# Designing a minibinder against a MaoC dehydratase

The edge of a β-strand offers backbone groups that need hydrogen-bond partners, while the nonpolar side chains beside it need cover from water. A binder must satisfy both demands, amid scattered charges, at this site on the MaoC domain-containing protein dehydratase from Halobacteriales.

Target sequence: MTEHPDGPPEVPVVGDGLTHERSFTTEEVLEYGRLTGDDQPIHTEPDEDGRLVVQGLLTGSLATKIGGDLNYVARTMEFEFRKPVYTGERITCECTVESRSEQEDRYLLEIDVEYRNDGGDVVAAGATSGVIWKQNAQ

Starting binder: QSITPEEEEKNQKAVDDALNLSPGELTVEVEDDPKGRKVRIELSDDLFNSASSSFFSKVLLEVQRYFGRYII

Structure prediction before any mutation:
Amino acid sequence: MTEHPDGPPEVPVVGDGLTHERSFTTEEVLEYGRLTGDDQPIHTEPDEDGRLVVQGLLTGSLATKIGGDLNYVARTMEFEFRKPVYTGERITCECTVESRSEQEDRYLLEIDVEYRNDGGDVVAAGATSGVIWKQNAQ
Amino acid sequence: QSITPEEEEKNQKAVDDALNLSPGELTVEVEDDPKGRKVRIELSDDLFNSASSSFFSKVLLEVQRYFGRYII
Repeated sequence: MTEHPDGPPEVPVVGDGLTHERSFTTEEVLEYGRLTGDDQPIHTEPDEDGRLVVQGLLTGSLATKIGGDLNYVARTMEFEFRKPVYTGERITCECTVESRSEQEDRYLLEIDVEYRNDGGDVVAAGATSGVIWKQNAQ
Repeated sequence: QSITPEEEEKNQKAVDDALNLSPGELTVEVEDDPKGRKVRIELSDDLFNSASSSFFSKVLLEVQRYFGRYII
């Protein structure tokens, strides 16, 4: 169970897992390449199976979707890219709250992130620290 | 591909300029080690205290633009 029941989202607690998953199309990888200028052949020239390698930070952006839904503001974000992600693969981003502390105007969070493909491989890992401001908490 | 200190400084400045930041408000570090390629992004306290929840999405776009060849 990765989400709170009914009503506005609440500030997650230690041990909560929040997930977001999707696959990236070749069209999306090409568009991201144009947007960012990262049009290296690995991202623009399909392999034998018609696949492109997804840019690392496009994969990484799954965590910012989760953070945005929580009104989380990151102070630090670390990524470690371990294996290629290919277009058509379903990638699951799992954010796990490792620590939470409460201050007068904010909740401080430390969150571990893992990105897994359909085969169960961890293709990337991450970590972030940041806050949810109490006036923005639901 | 390993990034040189000169390239890192130039690319850091480009990210700063694209986000309208002063030097030191945001730091991007890229490291290539035996376990894989690592990227670390950190905001200064001042920038962090004024940032919106959507700011990091913009940061990721600019980091990919100027550091993408070192990340993959």

The 72-residue binder lays its second strand along target residues R75 to F81 and sets its third helix against a neighbouring, largely helical surface. All structures here are computed, and each verdict comes from a prediction about the interface rather than a measurement of affinity. Every variant is built on, and compared with, the best design so far, called the incumbent.

## L43T and R65M

Problem: What follows from combining L43T in the binder's second strand with R65M in its third helix?

Solution: The variant underperforms in silico and is dropped. Threonine keeps the backbone pairing with target R75 and adds a hydrogen bond there. Methionine still touches target T36 but cannot replace arginine's hydrogen bond to the backbone of target L35. Either substitution could be responsible.

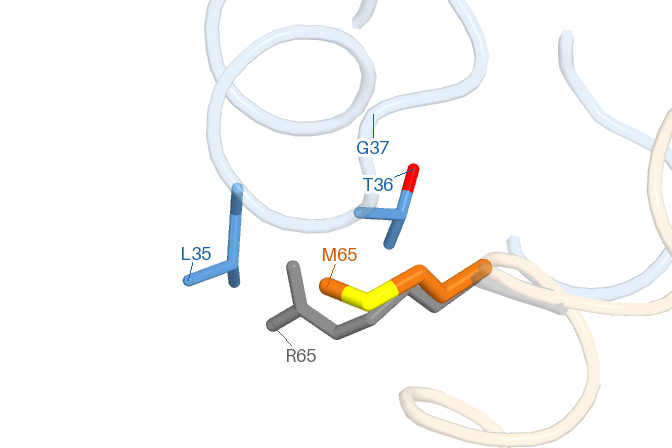
R65M near target L35, T36 and G37, with the old side chain gray, the new one orange and target residues blue. These views use one predicted model apiece and draw its polar contacts as dashes; a bond that most other predictions lack is treated as absent in the text.

## I71V

Problem: How does I71V, late in the binder's third helix, affect the design?

Solution: It is predicted to be harmless, but the incumbent stays. Valine, shorter by one carbon, keeps contact with target F81 and loses target L57, suggesting that the latter contact contributes little.

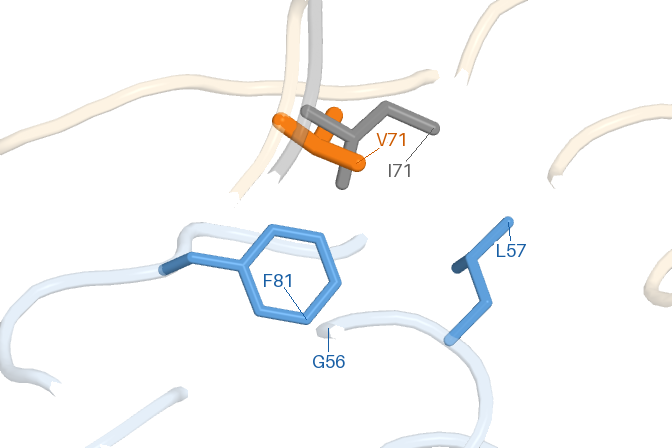
I71V beside target G56, L57 and F81.

## I41M and V63F

Problem: What happens with I41M in the binder's pairing strand and V63F in its third helix?

Solution: Predicted binding is weaker, so neither is kept. Methionine preserves the backbone bond to target M77 and reaches target F79, while phenylalanine meets target L57 as valine does. Binder F56 gains target R75, but binder L60 loses target S61. The added bulk may disturb neighbouring packing.

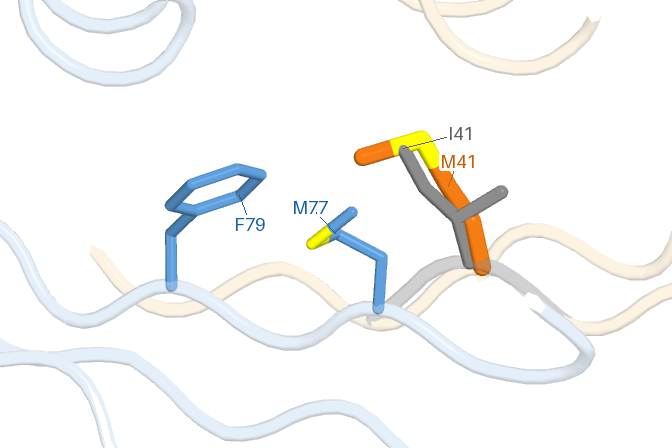
I41M with target M77 and F79.

## L61G and G68N

Problem: How does the binder's third helix respond to L61G and G68N?

Solution: The variant ties with the incumbent in silico and is set aside. Glycine gives up leucine's packing against target Y32 and L35. Asparagine settles against target D38, and binder I71 picks up target G56. Gains may offset losses, or both may be small.

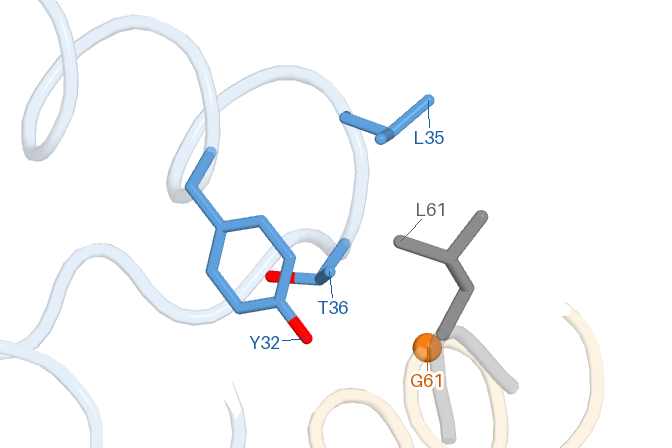
L61G opposite target Y32, L35 and T36.

## S57K and Q64K

Problem: What do two lysines, S57K and Q64K, do in the binder's third helix?

Solution: Together they are predicted to be harmful and are discarded. Binder K57 touches target T64 without serine's hydrogen bond. Binder K64 forms a salt bridge with target D38, replacing glutamine's hydrogen bonds to D38 and the target L57 backbone. Binder L60 also loses target S61. A charge pair may be poor compensation for well-placed neutral bonds.

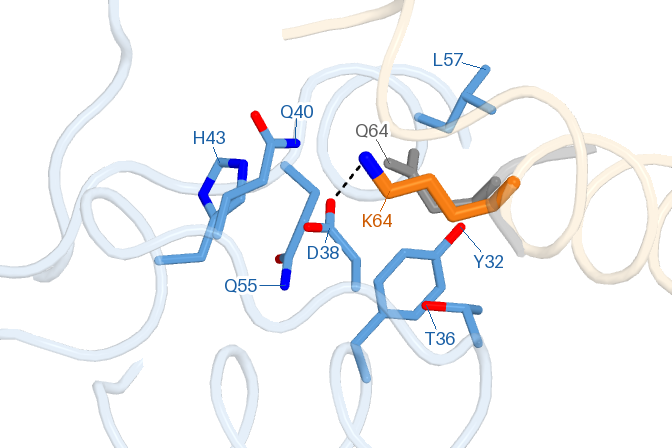
Q64K among target Y32, T36, D38, Q55 and L57.

## R69V

Problem: Does R69V, in the binder's third helix, change the prediction?

Solution: Predicted binding is about the same, and arginine stays. It only grazes target D38 and Q40, whereas valine rests against Q40. Elsewhere, binder R40 loses its salt bridge to target E78, with no evident net cost.

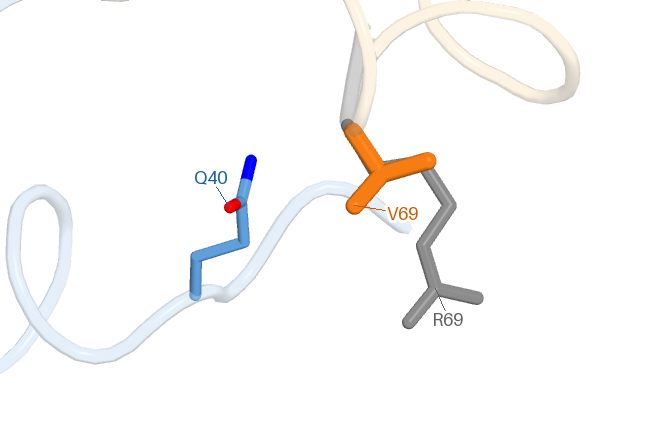
R69V next to target Q40.

## E42D

Problem: What comes of shortening an acid in the binder's pairing strand with E42D?

Solution: The substitution is neutral in silico and is not adopted. Aspartate keeps contact with target T76 but lacks glutamate's salt bridge to target R75. That bridge appears dispensable, as charge pairs exposed to water often are.

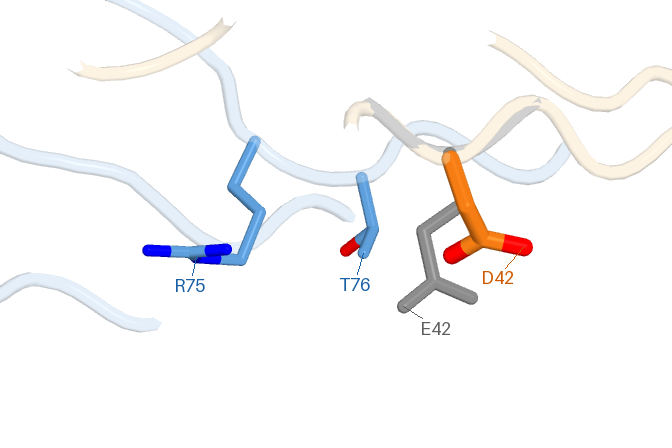
E42D alongside target R75 and T76.

## A51F and F56Y

Problem: How does the binder fare with A51F in a loop and F56Y in its third helix?

Solution: It underperforms in silico, leaving the incumbent in place. Binder F51 lies against target V73, which alanine scarcely reaches. Tyrosine retains target A74 and M77, adds V73 and hydrogen-bonds to the A74 backbone. Binder S53, however, loses target N71. The contacts mostly grow, so they do not readily explain the result.

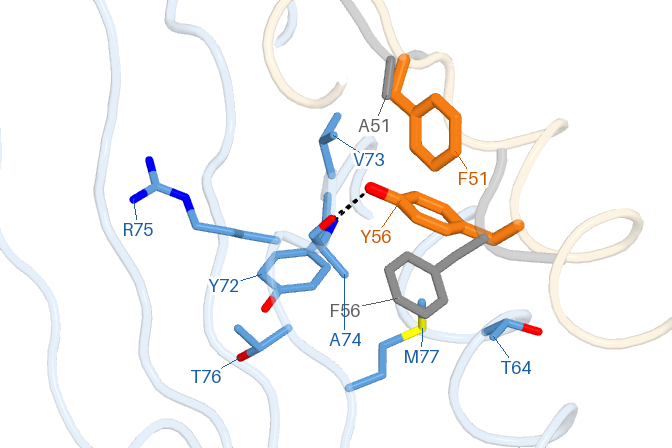
F56Y and A51F near target V73, A74 and M77.

## I41L and L60M

Problem: What is the effect of I41L in the binder's pairing strand with L60M in its third helix?

Solution: The pair is predicted to be harmless, though neither is carried forward. Binder L41 maintains the backbone bond to target M77. Methionine keeps the old leucine's contacts with target S61 and F79 and extends to target L57, G60 and T64. Wider contact brings no evident gain, perhaps because ordering a flexible side chain has a cost.

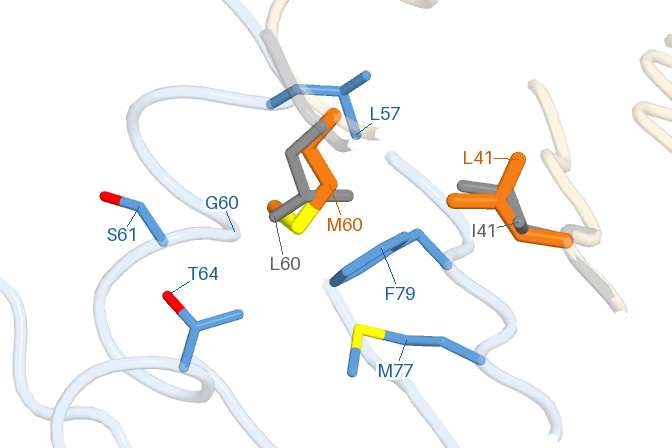
L60M and I41L with target L57, G60, S61, T64, M77 and F79.

## R65Q

Problem: What does R65Q, which removes a charge from the binder's third helix, do?

Solution: Predicted binding holds steady, and the incumbent remains. Glutamine touches target T36 but loses the hydrogen bond to the target L35 backbone. Losing that bond is therefore unlikely, by itself, to explain the result for L43T with R65M.

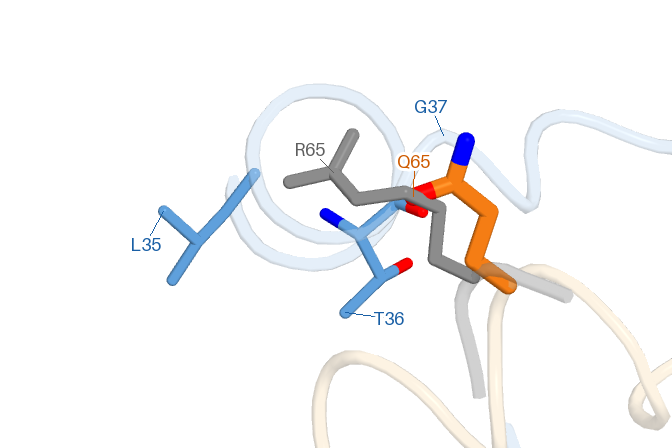
R65Q beside target L35, T36 and G37.

## L60F

Problem: What happens when L60F puts an aromatic ring in the binder's third helix?

Solution: The variant outperforms in silico and becomes the incumbent. Leucine touches target S61 and F79, while phenylalanine also reaches target L57, G60, T64 and M77, spanning helix and strand. Binder V39 gains target F79, and binder F56 gains target R75. A broad, rigid ring probably fills this largely nonpolar space better than leucine or methionine.

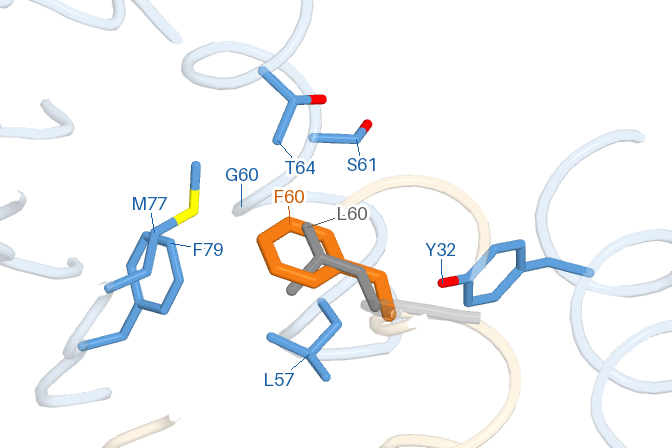
L60F among target L57, G60, S61, T64, M77 and F79.

## F60V

Problem: How does F60V compare at the same binder position?

Solution: Predicted binding is weaker, so phenylalanine stays. Of the ring's partners, valine retains only target L57. Binder V39, F56 and L61 also lose contact with target F79, R75 and Y32, respectively. Being nonpolar seems insufficient here without the size to fill the space.

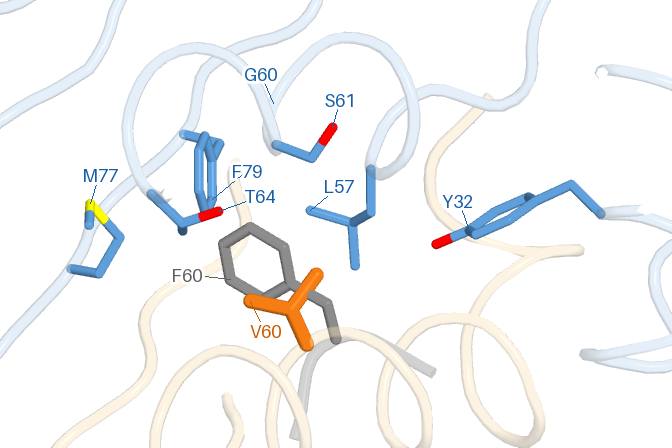
F60V facing target L57, G60, S61, T64, M77 and F79.

## L61I and I72Q

Problem: What results from L61I in the binder's third helix and I72Q at its C-terminus?

Solution: The pair is predicted to be helpful, and both enter the incumbent. Binder I61 keeps target L35 and T36 but releases Y32, and binder F56 loses target R75. Glutamine preserves the backbone bond to target G56, nestles against target V53, G56 and F81, and hydrogen-bonds to the target K83 backbone. These new contacts are a plausible cause, but neither substitution is tested alone.

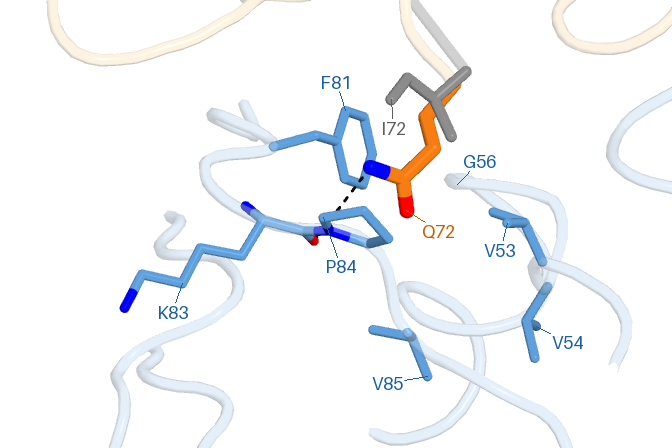
I72Q near target V53, G56, F81 and K83.

## N49R

Problem: Does N49R, in the binder's second helix, make a difference?

Solution: It makes little difference in silico and is left out. Asparagine only brushes target W133, and arginine finds no lasting partner. Binder L43 gains a hydrogen bond to target R75, without apparent benefit.

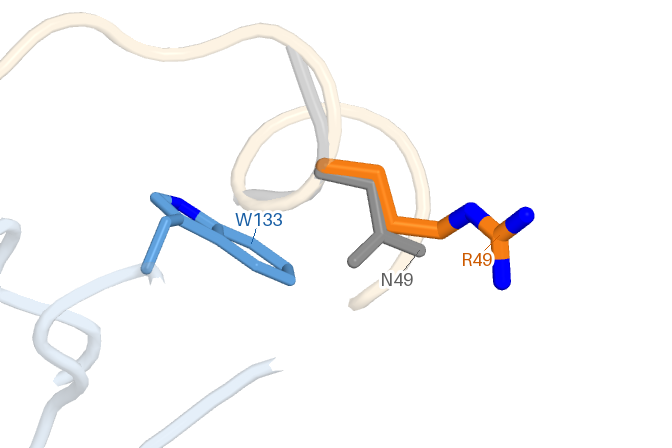
N49R and target W133.

## R69E

Problem: What does reversing a charge with R69E do in the binder's third helix?

Solution: The reversal is predicted to be harmless, and the incumbent stands. Both side chains merely skim target Q40. Binder K35 gains contact with target E80, and binder G68 a hydrogen bond to target Q40. Taken with R69V, this suggests a tolerant position.

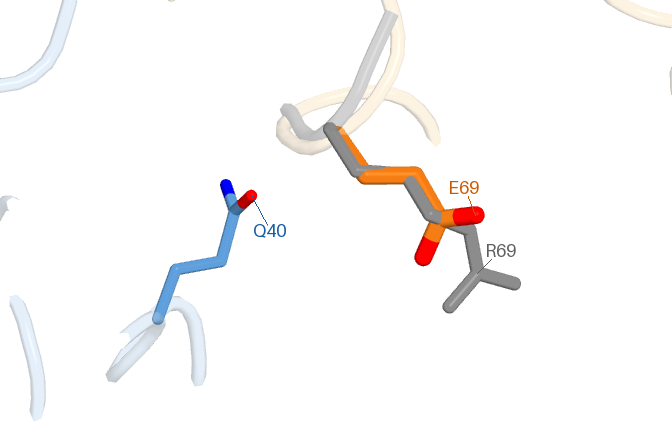
R69E beside target Q40.

## S53P

Problem: How does the loop before the binder's third helix take S53P?

Solution: Predicted binding is essentially unchanged, so serine is retained. Proline keeps the contact with target N71 and adds target V73. The loop seems to accept the constrained ring without profiting from it.

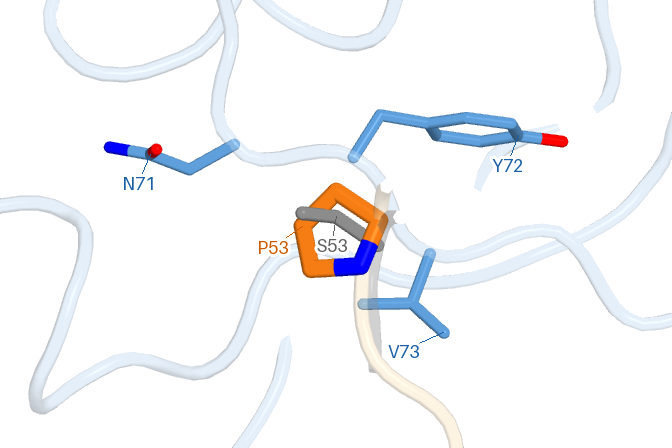
S53P with target N71, Y72 and V73.

## E42K and A51V

Problem: What follows from E42K in the binder's pairing strand and A51V in its loop?

Solution: The variant draws level in silico and is not kept. In this incumbent, binder E42 touches target T76 without a salt bridge, and lysine does likewise. Valine, like alanine, hardly meets target V73. Charge at binder position 42 appears to matter little.

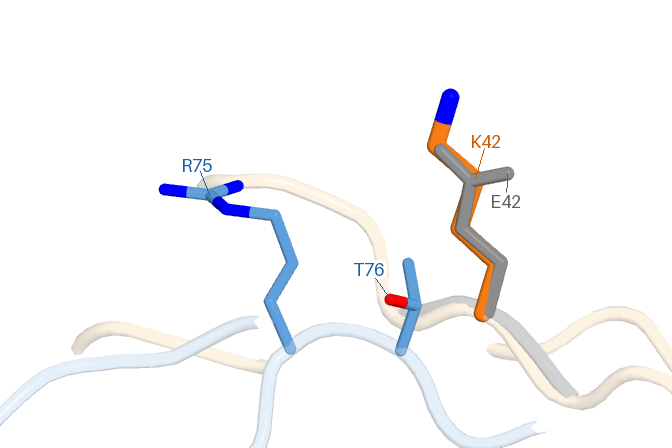
E42K next to target R75 and T76.

## I41V and A51F

Problem: How does I41V in the binder's pairing strand combine with A51F in its loop?

Solution: The combination is predicted to be harmful and is rejected. Valine keeps the backbone bond to target M77, phenylalanine presses against target V73, and binder K38 gains a salt bridge to target E78. Binder S53 again loses target N71. Both variants containing A51F share that loss, hinting that the ring displaces the loop, although neither isolates it.

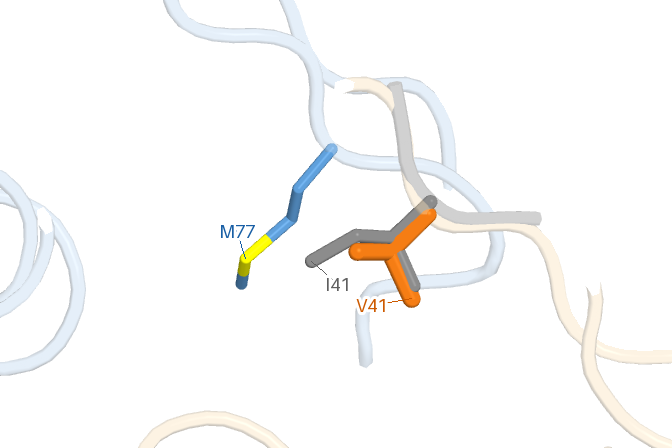
I41V opposite target M77.

## K38L

Problem: What is the effect of K38L in the binder's pairing strand?

Solution: Predicted binding is comparable, and lysine stays. Leucine lies against target E78 instead of E80, while binder K35 picks up target R82. A positive charge at binder position 38 seems unnecessary despite the nearby acids.

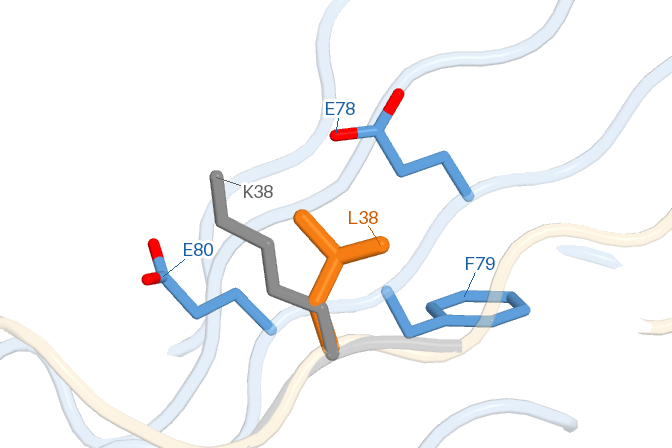
K38L alongside target E78, F79 and E80.

## The final design

The best design carries L60F, L61I and I72Q. It outperforms the starting binder in silico, and its interface is predicted with confidence.

Final sequence: QSITPEEEEKNQKAVDDALNLSPGELTVEVEDDPKGRKVRIELSDDLFNSASSSFFSKVFIEVQRYFGRYIQ

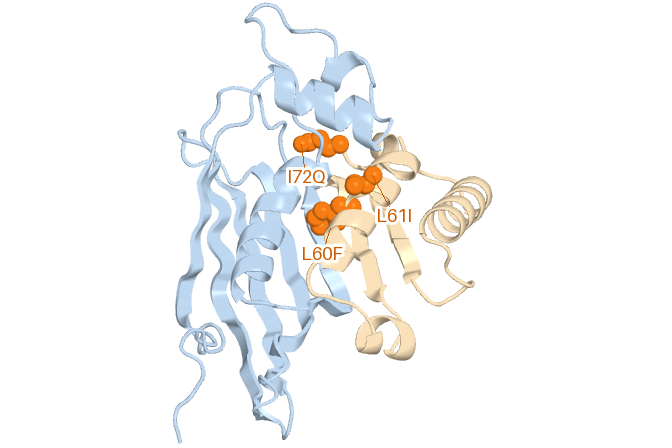
The whole final complex, with the target pale blue, the binder pale orange and side chains that differ from the start as orange spheres.

## What this target wants

The predictions favor a binder that pairs with the target's strand edge and fills the space beside it. Binder R37, V39, I41 and L43 supply backbone bonds to target F81, F79, M77 and R75, while the rings of binder F48 and F56 cover the region around target A74. The clearest preference is at binder position 60, where phenylalanine does better than leucine or valine.

Around that core, the favored design uses neutral hydrogen-bonding side chains: binder Q64 engages target D38 and the L57 backbone, and binder Q72 reaches the target K83 backbone. The evidence for Q72 is shared with binder I61, which offers a nonpolar surface to target L35 and T36. The substitutions tried at binder positions 38, 42, 49, 53, 69 and 71 change little.

The predictions discourage shrinking binder position 60 to valine, and they disfavor the pairs S57K with Q64K, I41M with V63F, and L43T with R65M, as well as both combinations containing A51F. Extra contacts or salt bridges alone are an unreliable guide; the favored design improves the fit while keeping its strand pairing intact.